# Substitutions in an antibody Fv directed at retinol binding protein 2

Target, retinol binding protein 2: MPADYNGTWEMESNDNFEGYMVALDIDFATRKIAKHLKQTKEIVQDGDNFKTKTLSTFRNYEVNYTVGVEFEEHTKGLDNRVVKTLVTWDGDKLVCVQKGEKKNRGWKHWIEGGLLHLVRDATQIHST

Starting Fv: VH: EVQLVQSGAEVKKPGASVKVSCKASGYTFTEYFIHWVRQAPGQGLEWIGGIYLPIDTPIYRRKFQGRVTMTADTSTSTVYMELSSLRSEDTAVYYCARTDLPGFEYWGQGTLVTVSS VL: DVQVTQSPSSLSASVGDRVTITCRSSQSGLFELLFNYFSWYLHKPGKAPQLLIYEVDDRASGVPDRFSGSGSGTDFTLTISSLQPEDFATYYCMQELNFRWTFGQGTKVEIK

Computed backbone of the complex, before any changes:
């Protein structure tokens, strides 16, 4: 087992979330609200099998997967696509590629210093 | 029971301002977004803006930026929308709405604002 | 600015007909801060709008199962499987994106 992701995590990231929103021309008031909304990620891991929930004051998102097994994901409440999603190990990190009709998107998770980190990117946007 | 009760109809002249109130009850007022949506005669629904009460932060549709102000009074559980520099095109029924789930589940009864010379 | 185009603008149908209303958003593959949702509303004269469908395809409490939502990407659909006399109303879709809310222009459904 490359890493143990079990637990309840508050979202923490080394990505430049403020800079990302500024680059997307998101106004100050909206960025203030977005930063205030705390998200919690609950992860139940059994080997390569993951059951995940992202919880917030307003919205929840669930996705379940097996590392190495491509699945169809409906990103309802995110960008509302139906994509082919594959999560793989890169050492102890989880790397996700979401293949759709347009640009591929994805994310990366890792644990460092007792924190769950997240980086989100489109494969064509590299401001991380 | 969640209720949103709005102030009564208003008649205004062009160039004036109007302030519509929306009193909330049946839930914890400071935990939610309250929005304002209007419908002019013969037109569709139009989002004006909203106020995120946990941090007392308003956001406005760009079209209304500079003419609209949204505020809240937590002691009376009331949200206000003030629209200035009124024009005849601002004649509409104005609704407040609360989102709890994605989407506007609870609505006020509407307030008719008429702008005429 | 996001644009949401709804079609048709109006329709006439008989009781029992299947009715389909579509919305198209000008933004596709859009990045969201947190969430990007589509919802549907029913609006009758003299009444406040009523939420029918949220999160693309979830029915709001008390909404009959003849109402269903579907869609992905930029294209979203409300279906009324068997139109009833009380379904005479104007229907609106709405996109919530990056803490902005955009209504379609509406579809008036008239019962013959």
């Amino acid at each position: 087992m490359p890493a143990d992701y079990n637990g309840t995590w508050e979202m923490e990231s080394n990505d430049n979330f403020e800079g990302y929103m500024v680059a997307l021309d998101i106004d100050f008031a909206t960025r203030k609200i977005a930063k205030h909304l705390k998200q919690t990620k609950e992860i139940v891991q059994d080997g390569d099998n993951f059951k995940t929930k992202t919880l917030s004051t307003f919205r929840n998102y669930e996705v379940n997967y097996t590392v190495g097994v491509e699945f169809e994901e409906h990103t309802k409440g995110l960008d509302n696509r139906v994509v082919k999603t594959l999560v793989t190990w890169d050492g102890d990190k989880l790397v996700c590629v979401q293949k759709g009709e347009k640009k591929n998107r994805g994310w990366k998770h890792w644990i460092e210093g007792g924190l769950l980190h997240l980086v989100r990117d489109a494969t064509q946007i590299h401001s991380t | 029971e969640v209720q949103l009760v709005q102030s009564g109809a208003e008649v205004k002249k062009p160039g004036a301002s109007v302030k519509v109130s929306c009193k909330a009850s049946g839930y914890t007022f400071t935990e939610y977004f309250i929005h304002w949506v209007r419908q002019a005669p013969g037109q569709g629904l139009e989002w004006i803006g909203g106020i995120y009460l946990p941090i007392d932060t308003p956001i406005y549709r760009r079209k209304f930026q500079g003419r609209v102000t949204m505020t809240a009074d937590t002691s009376t559980s009331t949200v206000y929308m003030e629209l200035s520099s009124l024009r005849s095109e601002d004649t509409a029924v104005y609704y407040c709405a609360r989102t709890d789930l994605p989407g506007f589940e609870y609505w006020g009864q509407g307030t008719l604002v008429t702008v005429s010379s | 600015d996001v644009q949401v185009t709804q079609s048709p603008s109006s329709l006439s149908a008989s009781v029992g007909d299947r009715v389909t209303i579509t919305c198209r958003s000008s933004q596709s593959g859009l990045f969201e801060l947190l969430f990007n949702y589509f919802s549907w509303y029913l609006h009758k004269p003299g009444k406040a709008p009523q939420l029918l469908i949220y999160e693309v395809d979830d029915r709001a409490s008390g909404v009959p199962d003849r109402f269903s939502g579907s869609g992905s990407g930029t294209d979203f659909t409300l279906t009324i499987s068997s139109l009833q006399p009380e379904d005479f109303a104007t229907y609106y879709c709405m996109q919530e994106l990056n803490f902005r809310w955009t209504f379609g222009q509406g579809t008036k459904v008239e019962i013959k």

The site had a helical side, including target A29, T30, K32, I33 and H36, and a loop-rich side around target F58, R59 and K76 to N80. Binder residues are marked heavy or light, with sequential numbering along each chain. All structures and binding outcomes were computed, not measured.

At the start, heavy F33, Y52, I55 and T57 and light F99 surrounded target I33. Light CDR-L1 reached from target Y20 and L24 across to N80. Salt bridges joined light D57 and D58 to target K76, light E96 to target R59, and light R100 to target D27. Each candidate was made from, and compared with, the best design so far, called the incumbent.

1. Light L33N ranked about level with the starting design and was not kept. The leucine, in CDR-L1, had no consistent contact with the target, and the asparagine only grazed target L78 and R120. Neither side chain appeared to contribute much in this setting.

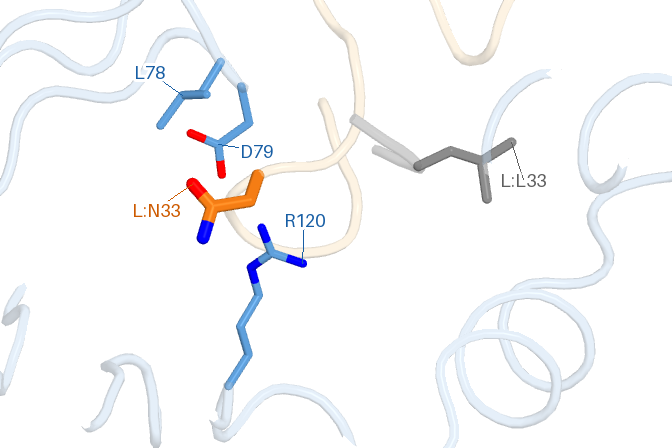
Light L33N near target L78, D79 and R120, with the old binder laid onto the new pose, the old side chain gray, the new one orange and target residues blue. These views use one predicted model apiece and draw its polar contacts as dashes; the text goes by what most predictions agree on, which may be fewer bonds.

2. Light L30Y + F99R was a poorer predicted binder and was dropped. Light L30 had made no stable contact, whereas light F99, in CDR-L3, had rested against target T30, I33, A34 and L37. The candidate could not be placed reliably, so its new contacts were unknown. A charged arginine probably suited that largely nonpolar patch badly, although the tyrosine may have shared the blame.

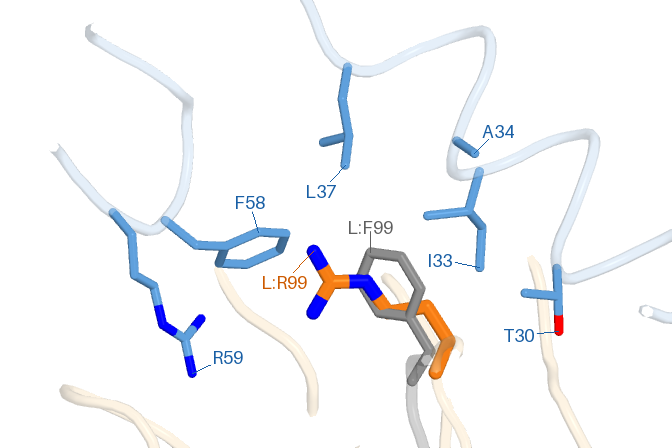
Light F99R with target T30, I33, A34, L37, F58 and R59.

3. Light L33N + F38Y was predicted to boost binding and became the incumbent. Neither original CDR-L1 residue had engaged the target steadily. Now light N33 lay against target F17 and light Y38 against target N80, while light L34 gained target F17 and M21. Since light L33N alone had made little difference, the tyrosine was probably needed, by itself or together with the asparagine. Its hydroxyl may have suited the polar surroundings of target N80.

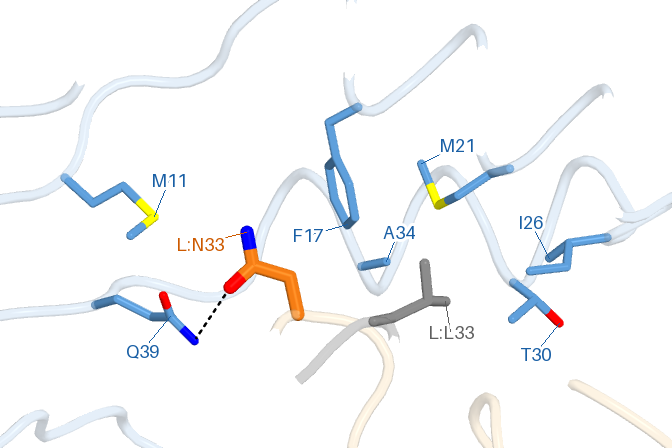
Light L33N with target residues including F17, M21 and I26.

4. Light E32L + Y37K ranked better, and both CDR-L1 substitutions were carried forward. Light residue 32 gave up a salt bridge with target R120 to pack against target F17, Y20 and M21, a hydrophobic surface suited to leucine. Light residue 37 traded packing on target R59 and G77 for a hydrogen bond to the backbone of target F58. The pose also shifted, bringing heavy L101 against target F58, R59 and N60. The gain could not be assigned to either substitution.

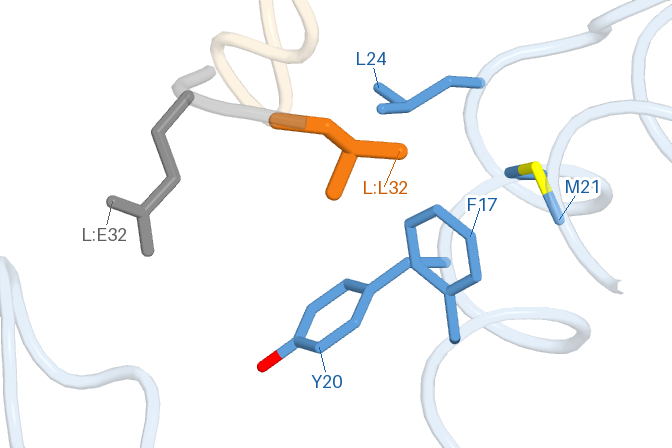
Light E32L with target F17, Y20, M21 and L24, the old binder superimposed on the new pose.

5. Heavy F104R + light L30P made the Fv more likely to bind, by the model, and gave a new incumbent. Neither position, in CDR-H3 and CDR-L1 respectively, held a lasting target contact before or after, so direct contacts did not explain the result. The binder moved: heavy Y52 gained a hydrogen bond to target H36 and packing on L37, heavy P54 met target H36, and heavy F33, T99 and L101 left target F58. An indirect effect, such as proline restricting the shape of its loop, was possible.

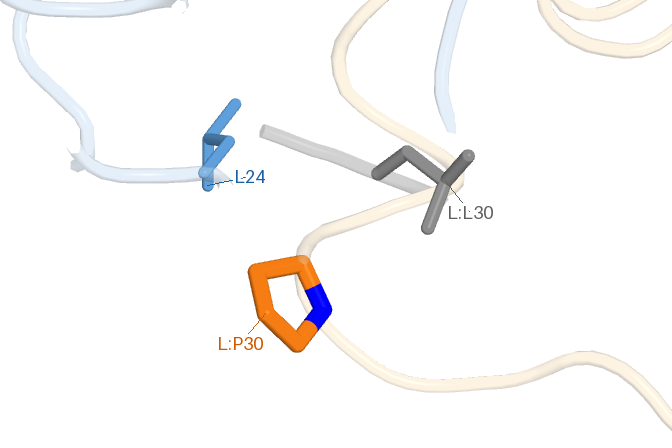
Light L30P with target L24.

6. Heavy Y52V + light Y38T ranked far worse and was discarded. In CDR-H2, valine still touched target I33 but lost the tyrosine's packing on target H36 and L37 and its hydrogen bond to H36. Light T38 no longer reached target N80. Both smaller side chains seemed too short to replace an aromatic ring, though their separate costs were unknown.

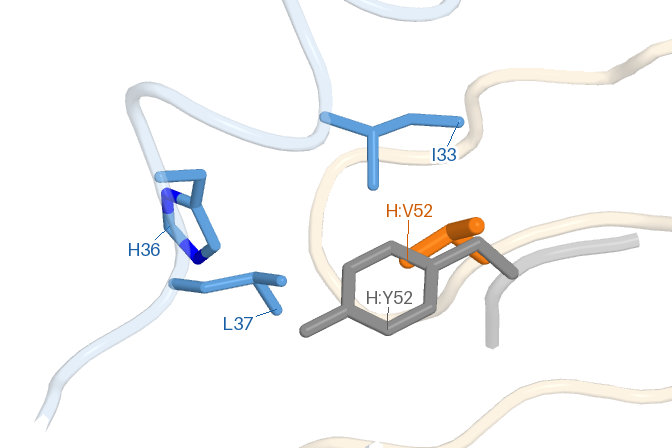
Heavy Y52V with target I33, H36 and L37.

7. Light E96F was predicted to diminish binding, and the incumbent stood. This CDR-L3 position packed against target F58 as either glutamate or phenylalanine, so the ring found no new partner. Heavy F33 regained target F58, but heavy P54 lost target H36, heavy P102 lost target T57, and light L34 lost target Y20. The added bulk may have unsettled packing elsewhere.

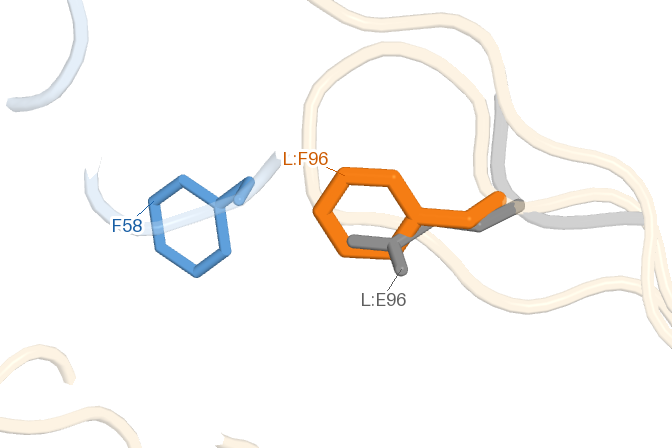
Light E96F with target F58.

8. Light L32Y + E96F gave a poorer predicted binder and was set aside. Light L32 no longer had a steady contact in the incumbent, while the tyrosine packed against target Y20 and R120 and made a backbone hydrogen bond to Y20. Light F96 stayed on target F58. As in candidate 7, heavy P102 lost target T57 and light L34 lost target Y20, suggesting that the phenylalanine carried a cost which the tyrosine's contacts did not repay.

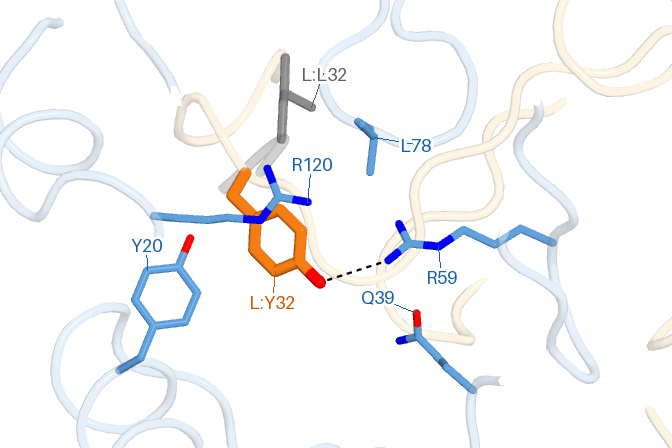
Light L32Y with target residues including Y20 and R120, the old binder superimposed on the new pose.

9. Light L32V was a better predicted binder and replaced the incumbent. Where leucine had lacked a partner, valine rested against target D79. Light F31 also gained target L24, light L34 formed a backbone hydrogen bond to target R59, and heavy T99 reached target T57, although heavy Y52 left target L37. Valine has no particular chemical attraction to aspartate, so its compact, branched shape may instead have helped CDR-L1 settle.

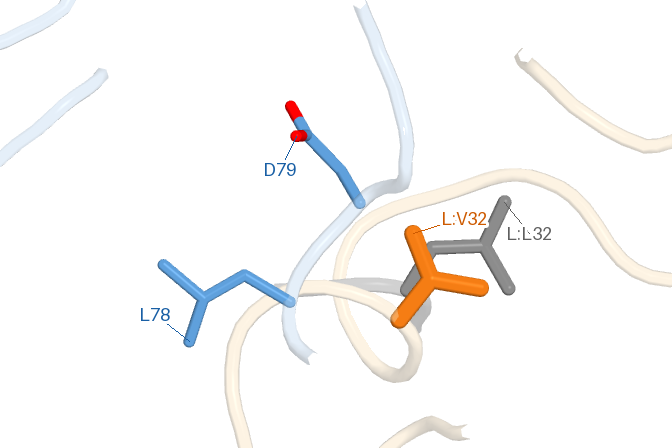
Light L32V with target L78 and D79.

10. Heavy I55P + light E55R was far less likely to bind, by the model, and was rejected. In CDR-H2, proline kept target H36 but lost the isoleucine's contacts with target K32 and I33. In CDR-L2, arginine preserved a hydrogen bond to the backbone of target N60 but lost contact with target R59, plausibly through repulsion between like charges. The pose shifted, and the hydrogen bond from heavy Y52 to target H36 disappeared. Either substitution could have driven the decline.

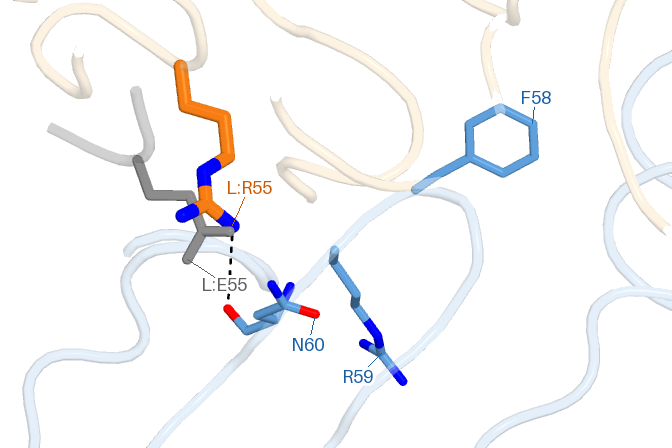
Light E55R with target F58, R59 and N60.

11. Heavy F33L + light D58Y was predicted to diminish binding sharply and was not adopted. The CDR-H1 phenylalanine had packed against target I33, which leucine scarcely reached. In CDR-L2, the aspartate's salt bridge with target K76 gave way to a glancing tyrosine contact. Lost packing and lost charge pairing were both plausible causes.

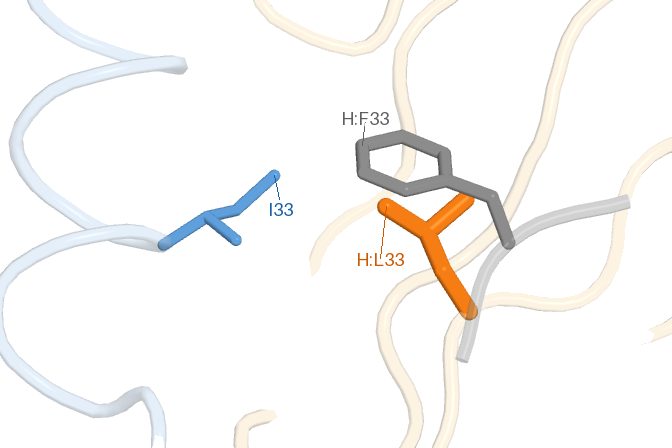
Heavy F33L with target I33.

12. Heavy I55E ranked worse, leaving the incumbent in place. Glutamate retained target H36 but lost target K32 and I33, forming no salt bridge with the lysine. Heavy Y52 again lost its hydrogen bond to target H36, and new hydrogen bonds from heavy E31 did not compensate. Together with candidate 10, this suggested that the position favored a branched hydrophobic side chain against the helix.

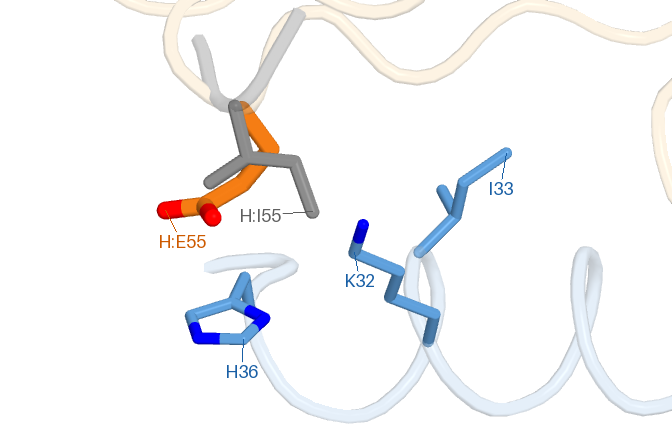
Heavy I55E with target K32, I33 and H36.

13. Light F31M + F35L was less likely to bind, by the model, and was not retained. Light F31 had covered target L24 and I26, whereas methionine only brushed target L78. Light F35 had spanned target A34, L37 and F58, whereas leucine lay against target F58 and R59. Both CDR-L1 replacements were hydrophobic, so the size and flat shape of one or both rings probably mattered.

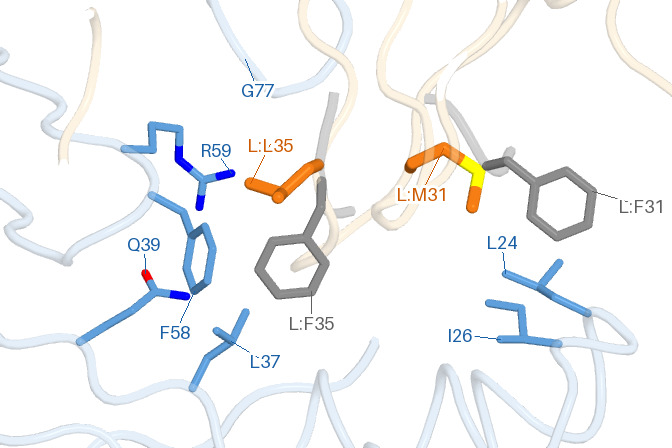
Light F31M + F35L with target residues including L24, I26, L37, F58 and R59.

14. Light P30E + F99I was a far poorer predicted binder and was dropped. Light P30, which by now lay against target L24, became a glutamate with only marginal contact to target R105. Isoleucine at light 99 kept target T30 and I33 but lost target A34, L37 and F58. This fitted a need for the broad phenylalanine ring, although here, as in candidate 2, light residue 30 had changed too.

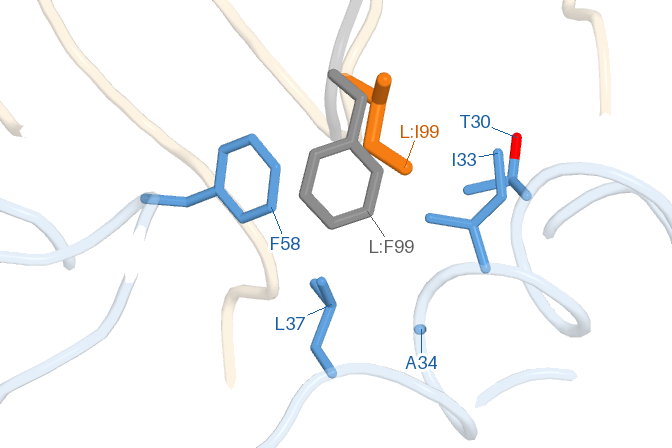
Light F99I with target T30, I33, A34, L37 and F58.

Candidate 9 was the best design overall, carrying heavy F104R and light L30P + E32V + L33N + Y37K + F38Y. It ranked far better than the start, and its interface was predicted with moderate confidence.

Final Fv: VH: EVQLVQSGAEVKKPGASVKVSCKASGYTFTEYFIHWVRQAPGQGLEWIGGIYLPIDTPIYRRKFQGRVTMTADTSTSTVYMELSSLRSEDTAVYYCARTDLPGREYWGQGTLVTVSS VL: DVQVTQSPSSLSASVGDRVTITCRSSQSGPFVNLFNKYSWYLHKPGKAPQLLIYEVDDRASGVPDRFSGSGSGTDFTLTISSLQPEDFATYYCMQELNFRWTFGQGTKVEIK

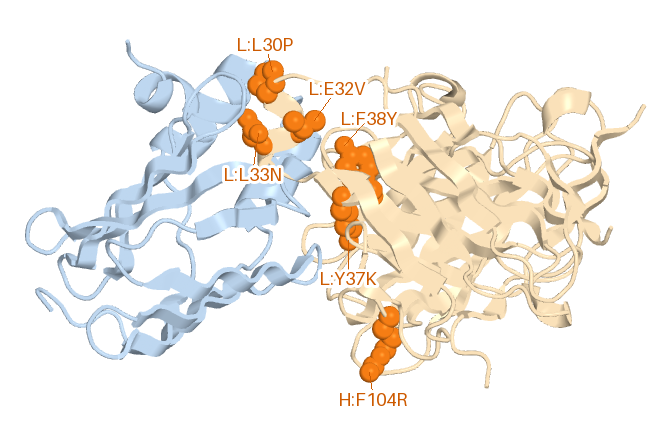
The final complex, with the target pale blue, the binder pale orange and side chains that differ from the start shown as orange spheres.

The predictions favored aromatic and branched hydrophobic side chains over the surface around target I33, H36, L37 and F58, supplied by heavy F33, Y52 and I55 and light F35 and F99, with heavy Y52 also hydrogen bonding to target H36. In CDR-L1 they favored light P30 and F31 against target L24, a compact valine at light 32, light K37 at the backbone of target F58, and light Y38 beside target N80. Complementary charges completed the site: light D57 and D58 with target K76, light E55 near target R59, and light R100 with target D27.

The predictions disfavored glutamate at heavy 55 and phenylalanine at light 96, each tested alone. Paired substitutions argued, less directly, against shrinking the aromatic residues at the interface or removing the acidic groups facing target K76 and R59.